Target, 6,7-dimethyl-8-ribityllumazine synthase from Phnomibacter: MASIGNAALLASVPQLISPVRIAIVKTAWNAAITNKLEAGALRVLAAAGITDVHSYTVPGAVEVPYMVHQLANSANDYADAYIAFACVIKGDTPHFDYVCQSITQGITQLNIMLPSPVIYGVLTVLTDEQAQERIGGKHGHKGEEAAITALQMIAAKRGLEG

Starting binder, a 68-residue minibinder: QLQRVTFRDPIESYEYMLELAGETEESVLEKLANGEMSPQTYEIYLRFAKLNGLTDLESALEEIAARQ

Predicted starting complex, target first:
């Protein structure tokens, strides 16, 4: 492993030879949080020179896997990576667990089925404060991390095709 | 609802990202000055500014970071 301090920028924002198309699927539910997740991702993509970015909004986390699947099956909407942004905050019923399972299982299945990676940018938290800590707070920025991961996975796939 | 974002206009792209973040350029620079920006986020902003020819932003970021 390279020195994290000396190589962190290079490893965090990999350089890819264009063209690259990224699709973001985010939820309207908790948009104040999912918009900030998307902003972090857009910042990374712009820093990496990625200009072909499509953004789509679905009602909630349960709808995310369907939208990604539809995009992947459309020649006009195919992407080199899909980034899923949702924020599920626990309530007082088991709804939280079922919603988290639904989107997690859906994204896992898509990553097995699709030729392009689907990046899990989903916050599953107990409080709004925990979400805030992960969009630029003390636990980092999950939107930035998702975009970095997307670029790393595209690079990895291209290396296999090689 | 289908939105295709491109960065052919770096100012428009930057303003869109700031709008999504709920930020202005001033608030971003203030966060850096107050020690509220991680080293990773700082480097991303700096690389973004350099790549997109935002020399005023680049200079402001570097000047503030140099005081840290």
């Amino acid at each position: 492993m390279a020195s994290i301090g000396n190589a962190a920028l290079l490893a965090s924002v990999p350089q890819l030879i264009s063209p690259v198309r990224i699709a973001i699927v985010k939820t309207a539910w908790n948009a104040a949080i999912t918009n900030k997740l998307e902003a972090g991702a857009l910042r990374v993509l712009a820093a990496a020179g990625i200009t072909d970015v499509h953004s789509y909004t679905v009602p909630g986390a349960v709808e995310v896997p369907y939208m990604v699947h539809q995009l992947a099956n459309s020649a006009n909407d195919y992407a080199d990576a899909y980034i899923a942004f949702a924020c599920v905050i626990k309530g007082d019923t088991p709804h939280f667990d079922y919603v988290c399972q639904s989107i997690t299982q859906g994204i896992t299945q898509l990553n097995i089925m699709l030729p392009s990676p689907v990046i899990y940018g989903v916050l599953t938290v107990l409080t709004d404060e925990q979400a805030q800590e992960r969009i630029g707070g003390k636990h980092g920025h999950k939107g930035e991390e998702a975009a970095i991961t997307a670029l790393q996975m595209i690079a990895a796939k291209r290396g296999l095709e090689g | 609802q289908l939105q295709r974002v491109t960065f052919r206009d770096p100012i428009e792209s930057y303003e869109y990202m700031l709008e999504l973040a709920g930020e202005t350029e001033e608030s971003v620079l203030e966060k850096l000055a107050n020690g509220e920006m991680s080293p990773q986020t700082y480097e991303i902003y700096l690389r973004f500014a350099k790549l997109n020819g935002l020399t005023d932003l680049e200079s402001a970021l570097e000047e503030i970071a140099a005081r840290q």

The site centers on the target helix running from N35 to A48. The binder's first and third helices rest against it, the third also reaching target E144, while the binder's N-terminal stretch lies along the target strand from V53 to T57. Nothing here is measured in a lab: structures and outcomes alike are computer predictions.

## Trial 1: R47W

Problem: Is R47W predicted to make the binder stickier?

Solution: No, far less sticky. Binder R47, in the third helix, packs against target A47, but with tryptophan the complex has no reliable predicted arrangement. A broad, rigid ring may not fit where a flexible chain does.

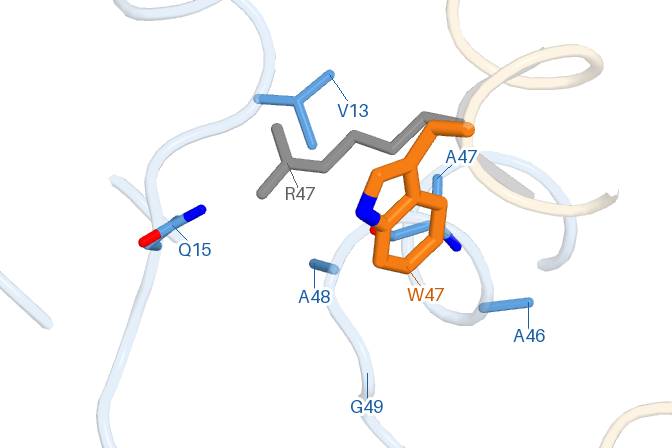
R47W laid onto the earlier design's pose near target A46, A47 and A48, with the old side chain gray, the new one orange and target residues blue. Here and below, any dashes link polar atoms that lie close in one sampled model; the description keeps to bonds found in a majority of the models.

## Trial 2: L20I

Problem: In which direction does L20I push predicted binding?

Solution: Upward. Both side chains, in the binder's first helix, touch target N35, E38 and A39. Elsewhere, binder P10 gains contact with target T51, and binder Y16 a hydrogen bond to target K26. Isoleucine branches closer to the backbone, which may seat the helix a little differently. L20I is carried forward.

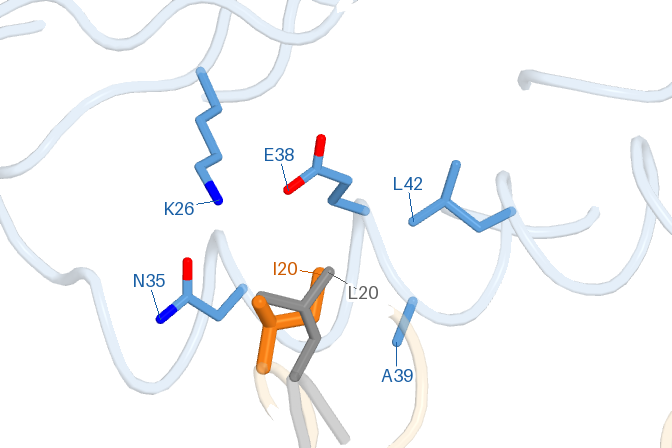
L20I beside target N35, E38 and A39.

## Trial 3: A21V

Problem: With A21V, would you expect a stronger or weaker binder?

Solution: Neither; it is predicted to be comparable. Binder A21 only grazes target K36 and A39, whereas valine packs against both and N35. Binder P10 also reaches target A46. The added contact brings no evident benefit, so alanine stays.

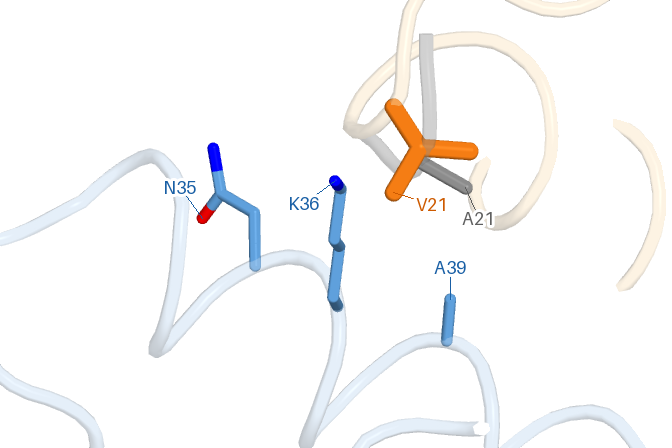
A21V beside target N35, K36 and A39.

## Trial 4: F7V

Problem: Is the F7V variant modelled as a weaker or stronger partner?

Solution: Weaker, it appears. From a binder loop, F7 lies against target L42 and V53. Valine loses L42 and only brushes T51 and V53, and binder Y16 loses its bond to target K26. Valine is probably too short to cover this hydrophobic patch, and F7 stays.

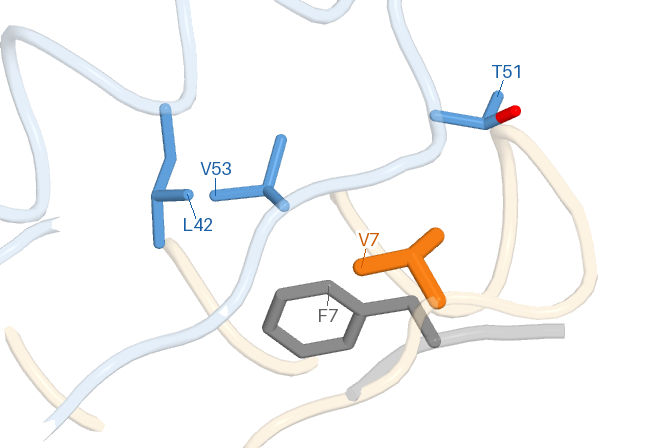
F7V with target L42, T51 and V53.

## Trial 5: T41H

Problem: Does T41H reduce the binder's predicted hold on the target?

Solution: Yes, greatly. Binder T41, in the third helix, sits against target R43 and hydrogen-bonds to E144. With histidine, no dependable binding arrangement emerges. Histidine can hydrogen-bond too, but its ring may be too large to do so here. T41 stays.

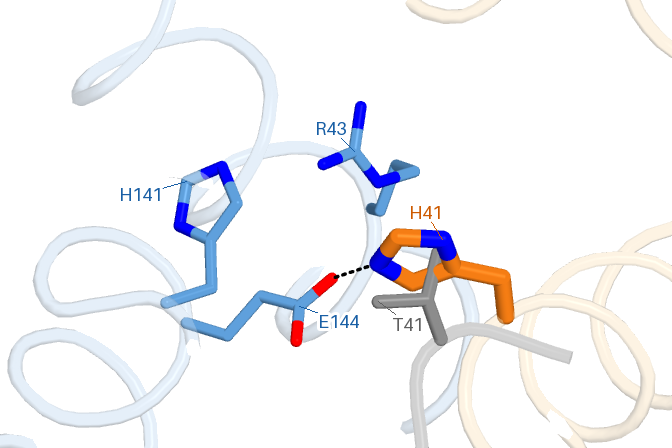
T41H near target R43, H141 and E144.

## Trial 6: M17R

Problem: Would M17R bind any differently from the best design so far?

Solution: Yes, more weakly, by prediction. Binder M17, in the first helix, spans target A39, L42 and R43. Arginine loses A39 and brings a positive charge near R43, a likely mismatch. Binder F7 gains a backbone hydrogen bond with target V53, while binder P10 leaves target T51. M17 stays.

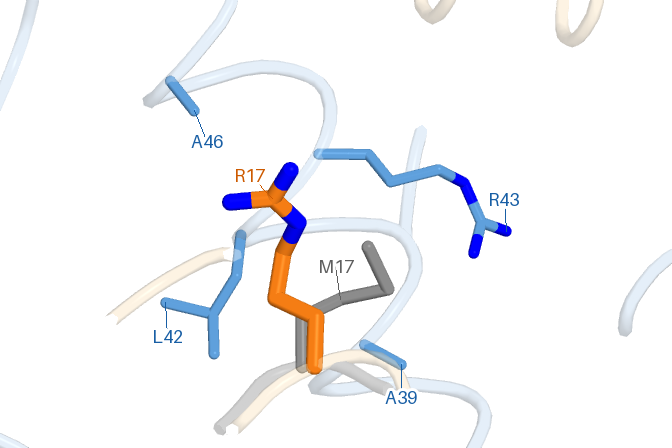
M17R with target A39, L42, R43 and A46.

## Trial 7: T41F

Problem: Does T41F make the modelled binder stickier?

Solution: No, much less sticky. Threonine's contacts with target R43 and E144 give way to a complex that cannot be placed with confidence. Phenylalanine adds bulk and removes the hydroxyl, and either could be responsible. The mutation is dropped.

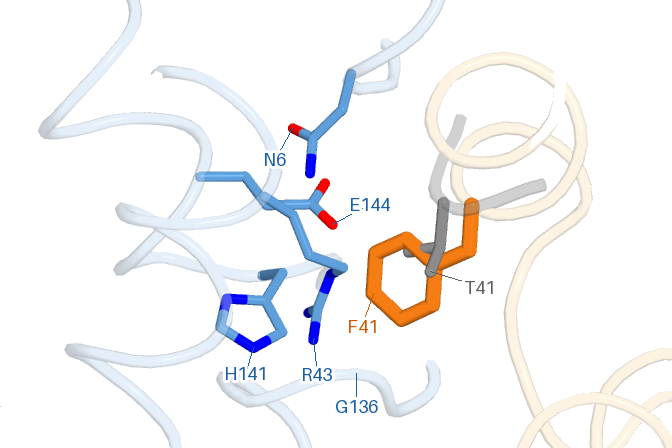
T41F near target R43, H141 and E144.

## Trial 8: S13G

Problem: Which way does S13G move computed binding?

Solution: Nowhere; it stays about level. Binder S13, in the first helix, just skims target A46, and glycine makes no lasting contact. Binder Q40 picks up target N6, while binder R47 loses a hydrogen bond to the backbone of target A47. Serine seems to contribute little, but remains.

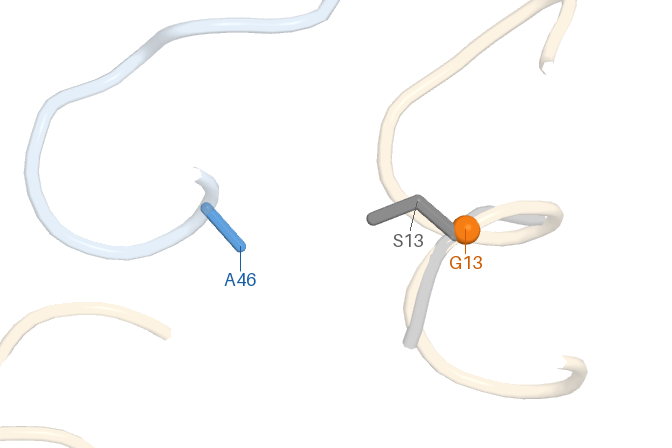
S13G beside target A46.

## Trial 9: T41L

Problem: Would you expect T41L to give a stronger or weaker binder?

Solution: Far weaker, in the prediction. Where threonine meets target R43 and E144, leucine leaves the binder without a credible position. The trouble therefore goes beyond rings, and the spot may need something small and polar. T41 stays.

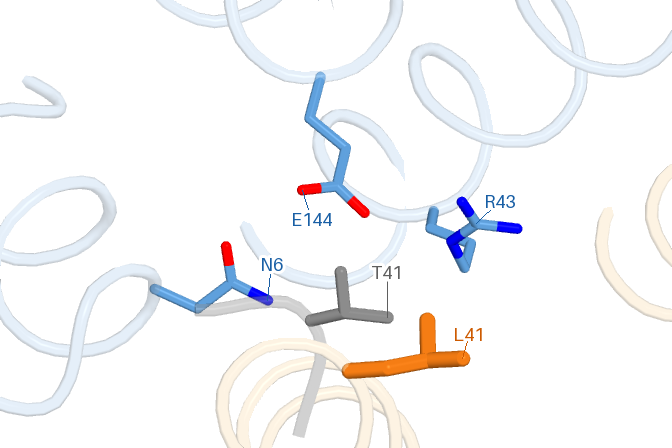
T41L near target N6, R43 and E144.

## Trial 10: V5A

Problem: Is the V5A variant a weaker or stronger predicted partner?

Solution: Weaker, it appears. Both residues pair the binder's strand with target S55 through a backbone hydrogen bond, and binder R8 even gains a salt bridge to target D52. The contacts do not explain the drop, though valine's greater preference for strands might. V5 stays.

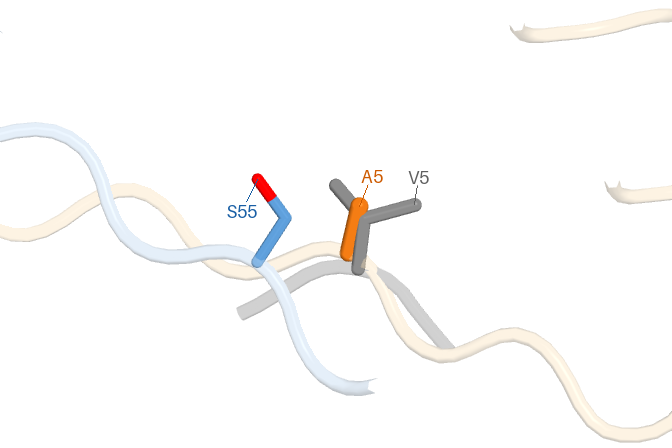
V5A beside target S55.

## Trial 11: R47T

Problem: Does R47T loosen the binder's modelled hold?

Solution: No, the hold is essentially unaffected. Threonine still packs against target A47, though it lacks arginine's hydrogen bond to that residue's backbone. The charge thus looks dispensable, suggesting that tryptophan's problem is bulk. R47 remains.

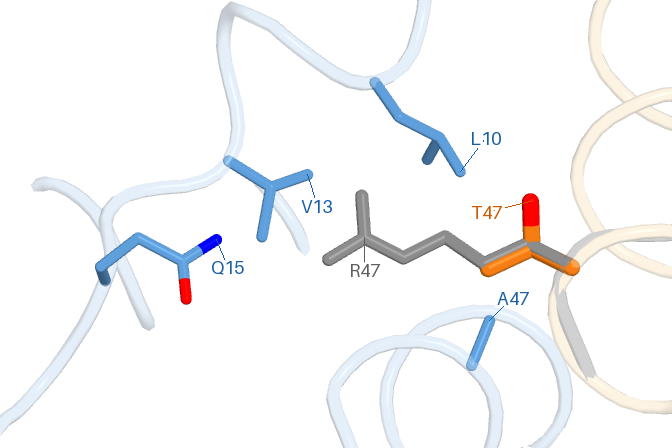
R47T with target L10, V13, Q15 and A47.

## Trial 12: M17Y

Problem: Is M17Y predicted to bind any differently from the best design so far?

Solution: No, essentially no differently. Tyrosine covers target A39, L42 and R43 as methionine does, although binder Y16 loses its bond to target K26. A large side chain evidently fits, pointing to charge or the lost A39 contact as arginine's drawback. M17 remains.

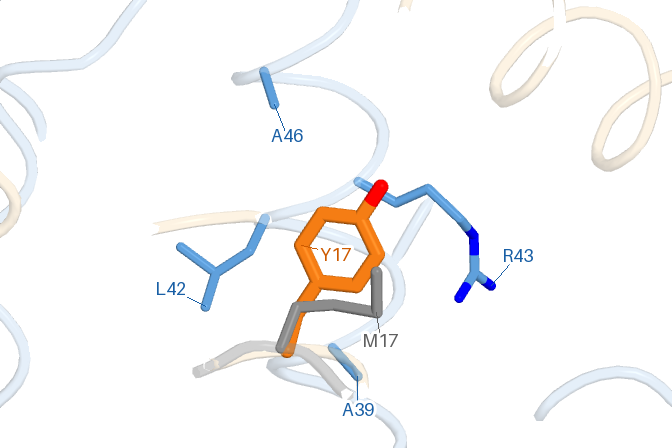
M17Y with target A39, L42, R43 and A46.

## Trial 13: S13Q

Problem: Is S13Q expected to make the binder stickier?

Solution: Yes, stickier in the model. Where serine hardly reaches target A46, glutamine packs against A46 and L42 and hydrogen-bonds to the L42 backbone. Its length and amide tip probably let it use a surface that serine and glycine leave open. Binder R47 also gains a hydrogen bond to the backbone of target L10, while binder Y16 loses its bond to target K26. S13Q is carried forward alongside L20I.

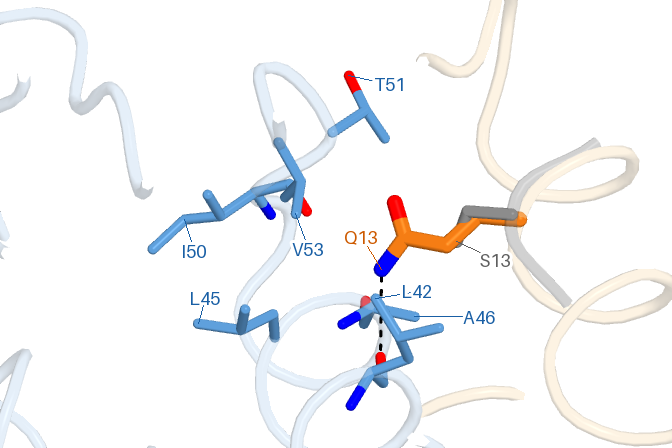
S13Q with target L42, L45 and A46.

## Trial 14: R4K

Problem: In which direction does R4K shift predicted binding?

Solution: Neither way. On the binder's strand, both residues pack against target Y56 and form a salt bridge with D77. Lysine moves the hydrogen bond from target Y56 to H54, which it also packs against. Binder L2 gains target V58, and binder R47 loses its bond to target L10. Either positive side chain seems to serve, and R4 stays.

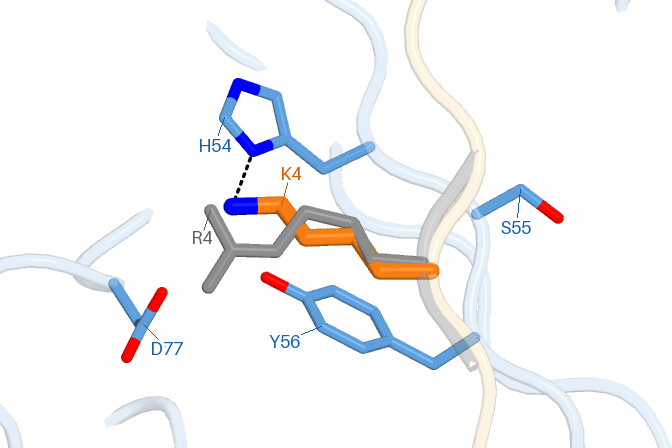
R4K with target H54, Y56 and D77.

## Trial 15: I44L

Problem: With I44L, would you predict a stronger or weaker binder?

Solution: Neither; comparable to before. Binder I44, in the third helix, touches target R43, V44 and E144, and leucine adds L10 and A47. However, binder R47 loses its bond to target L10, and binder F48 slips off target A47. The gains and losses may cancel, and I44 stays.

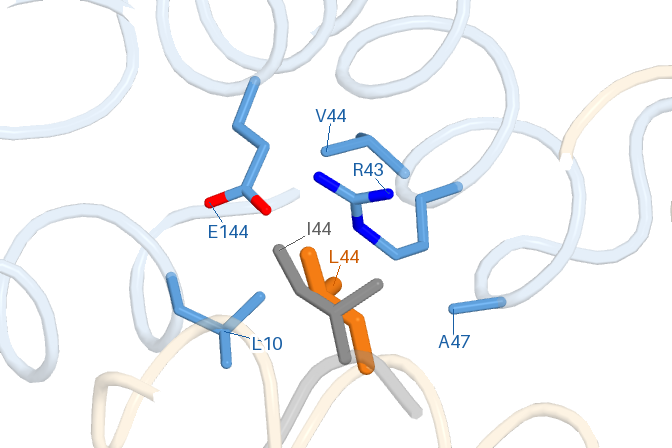
I44L with target L10, R43, V44, A47 and E144.

## Trial 16: E36L

Problem: Is the E36L variant computed to be a weaker or stronger partner?

Solution: Apparently neither. Position 36 lies in a binder loop, where neither residue makes steady contact with the target, which probably explains the indifference. Elsewhere, binder R4 gains contact with target H54, and binder R47 loses its bond to target L10. E36 stays.

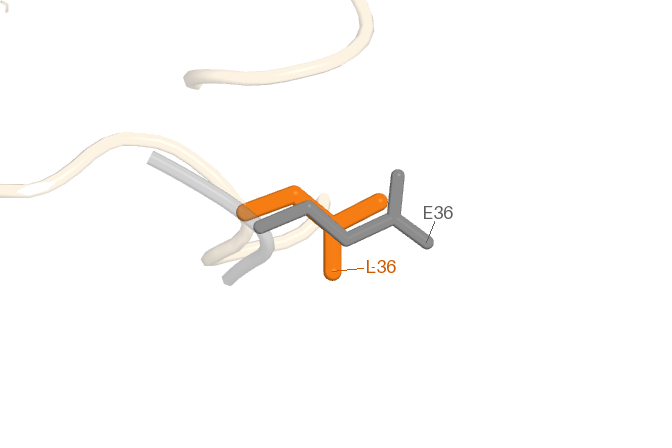
E36L, with no target residue close enough to draw.

## Trial 17: I44Y

Problem: Does I44Y reduce the binder's predicted hold?

Solution: No, the hold is about the same. Tyrosine keeps isoleucine's contacts and adds target L10 and A47. Binder Y16 and Y45 gain hydrogen bonds to target K26 and R43, respectively, but binder Q40 loses its bond to target E144 and binder F48 leaves target A47. Again the changes may offset one another, so I44 stays.

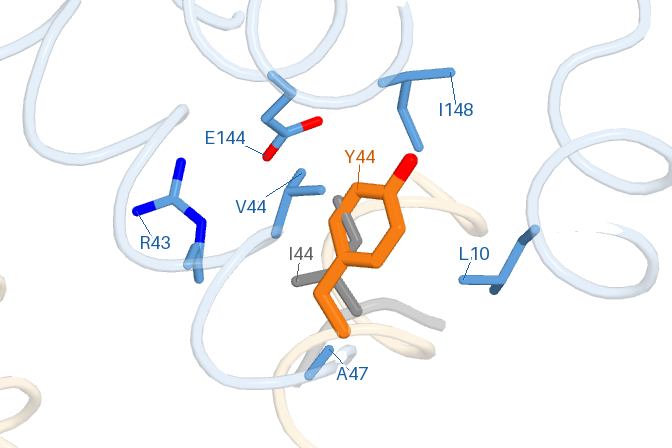
I44Y with target L10, R43, V44, A47 and E144.

## What the target wants

The best design overall carries L20I and S13Q. It is predicted to bind far better than the start, with a confidently modelled interface.

Final binder: QLQRVTFRDPIEQYEYMLEIAGETEESVLEKLANGEMSPQTYEIYLRFAKLNGLTDLESALEEIAARQ

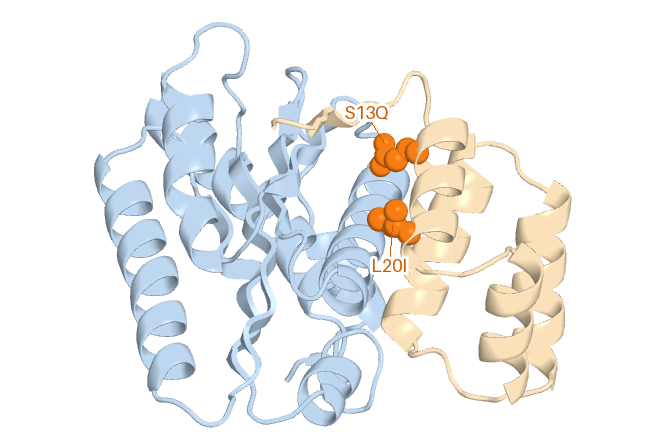
The final complex, with the target pale blue, the binder pale orange and the side chains that differ from the start as orange spheres.

The predictions favor covering the target's hydrophobic surface around L42. That means a large nonpolar side chain at binder position 7, methionine or tyrosine at 17, and isoleucine over leucine at 20. At binder position 13, they favor glutamine, long enough to pack and to hydrogen-bond with the target backbone.

Binder T41, against target R43 and E144, is the most sensitive position tried. All three replacements are larger and lack its hydroxyl, so size and hydrogen bonding cannot be separated. Along the binder's strand, valine is preferred to alanine at 5, and either arginine or lysine at 4 pairs with target D77. Binder position 44 accepts isoleucine, leucine or tyrosine, and 47 accepts arginine or threonine.

The predictions argue against enlarging binder T41, shrinking F7 or V5, and placing arginine at 17 or tryptophan at 47. Extra contact alone, as at binder positions 21 and 44, does not guarantee stronger predicted binding.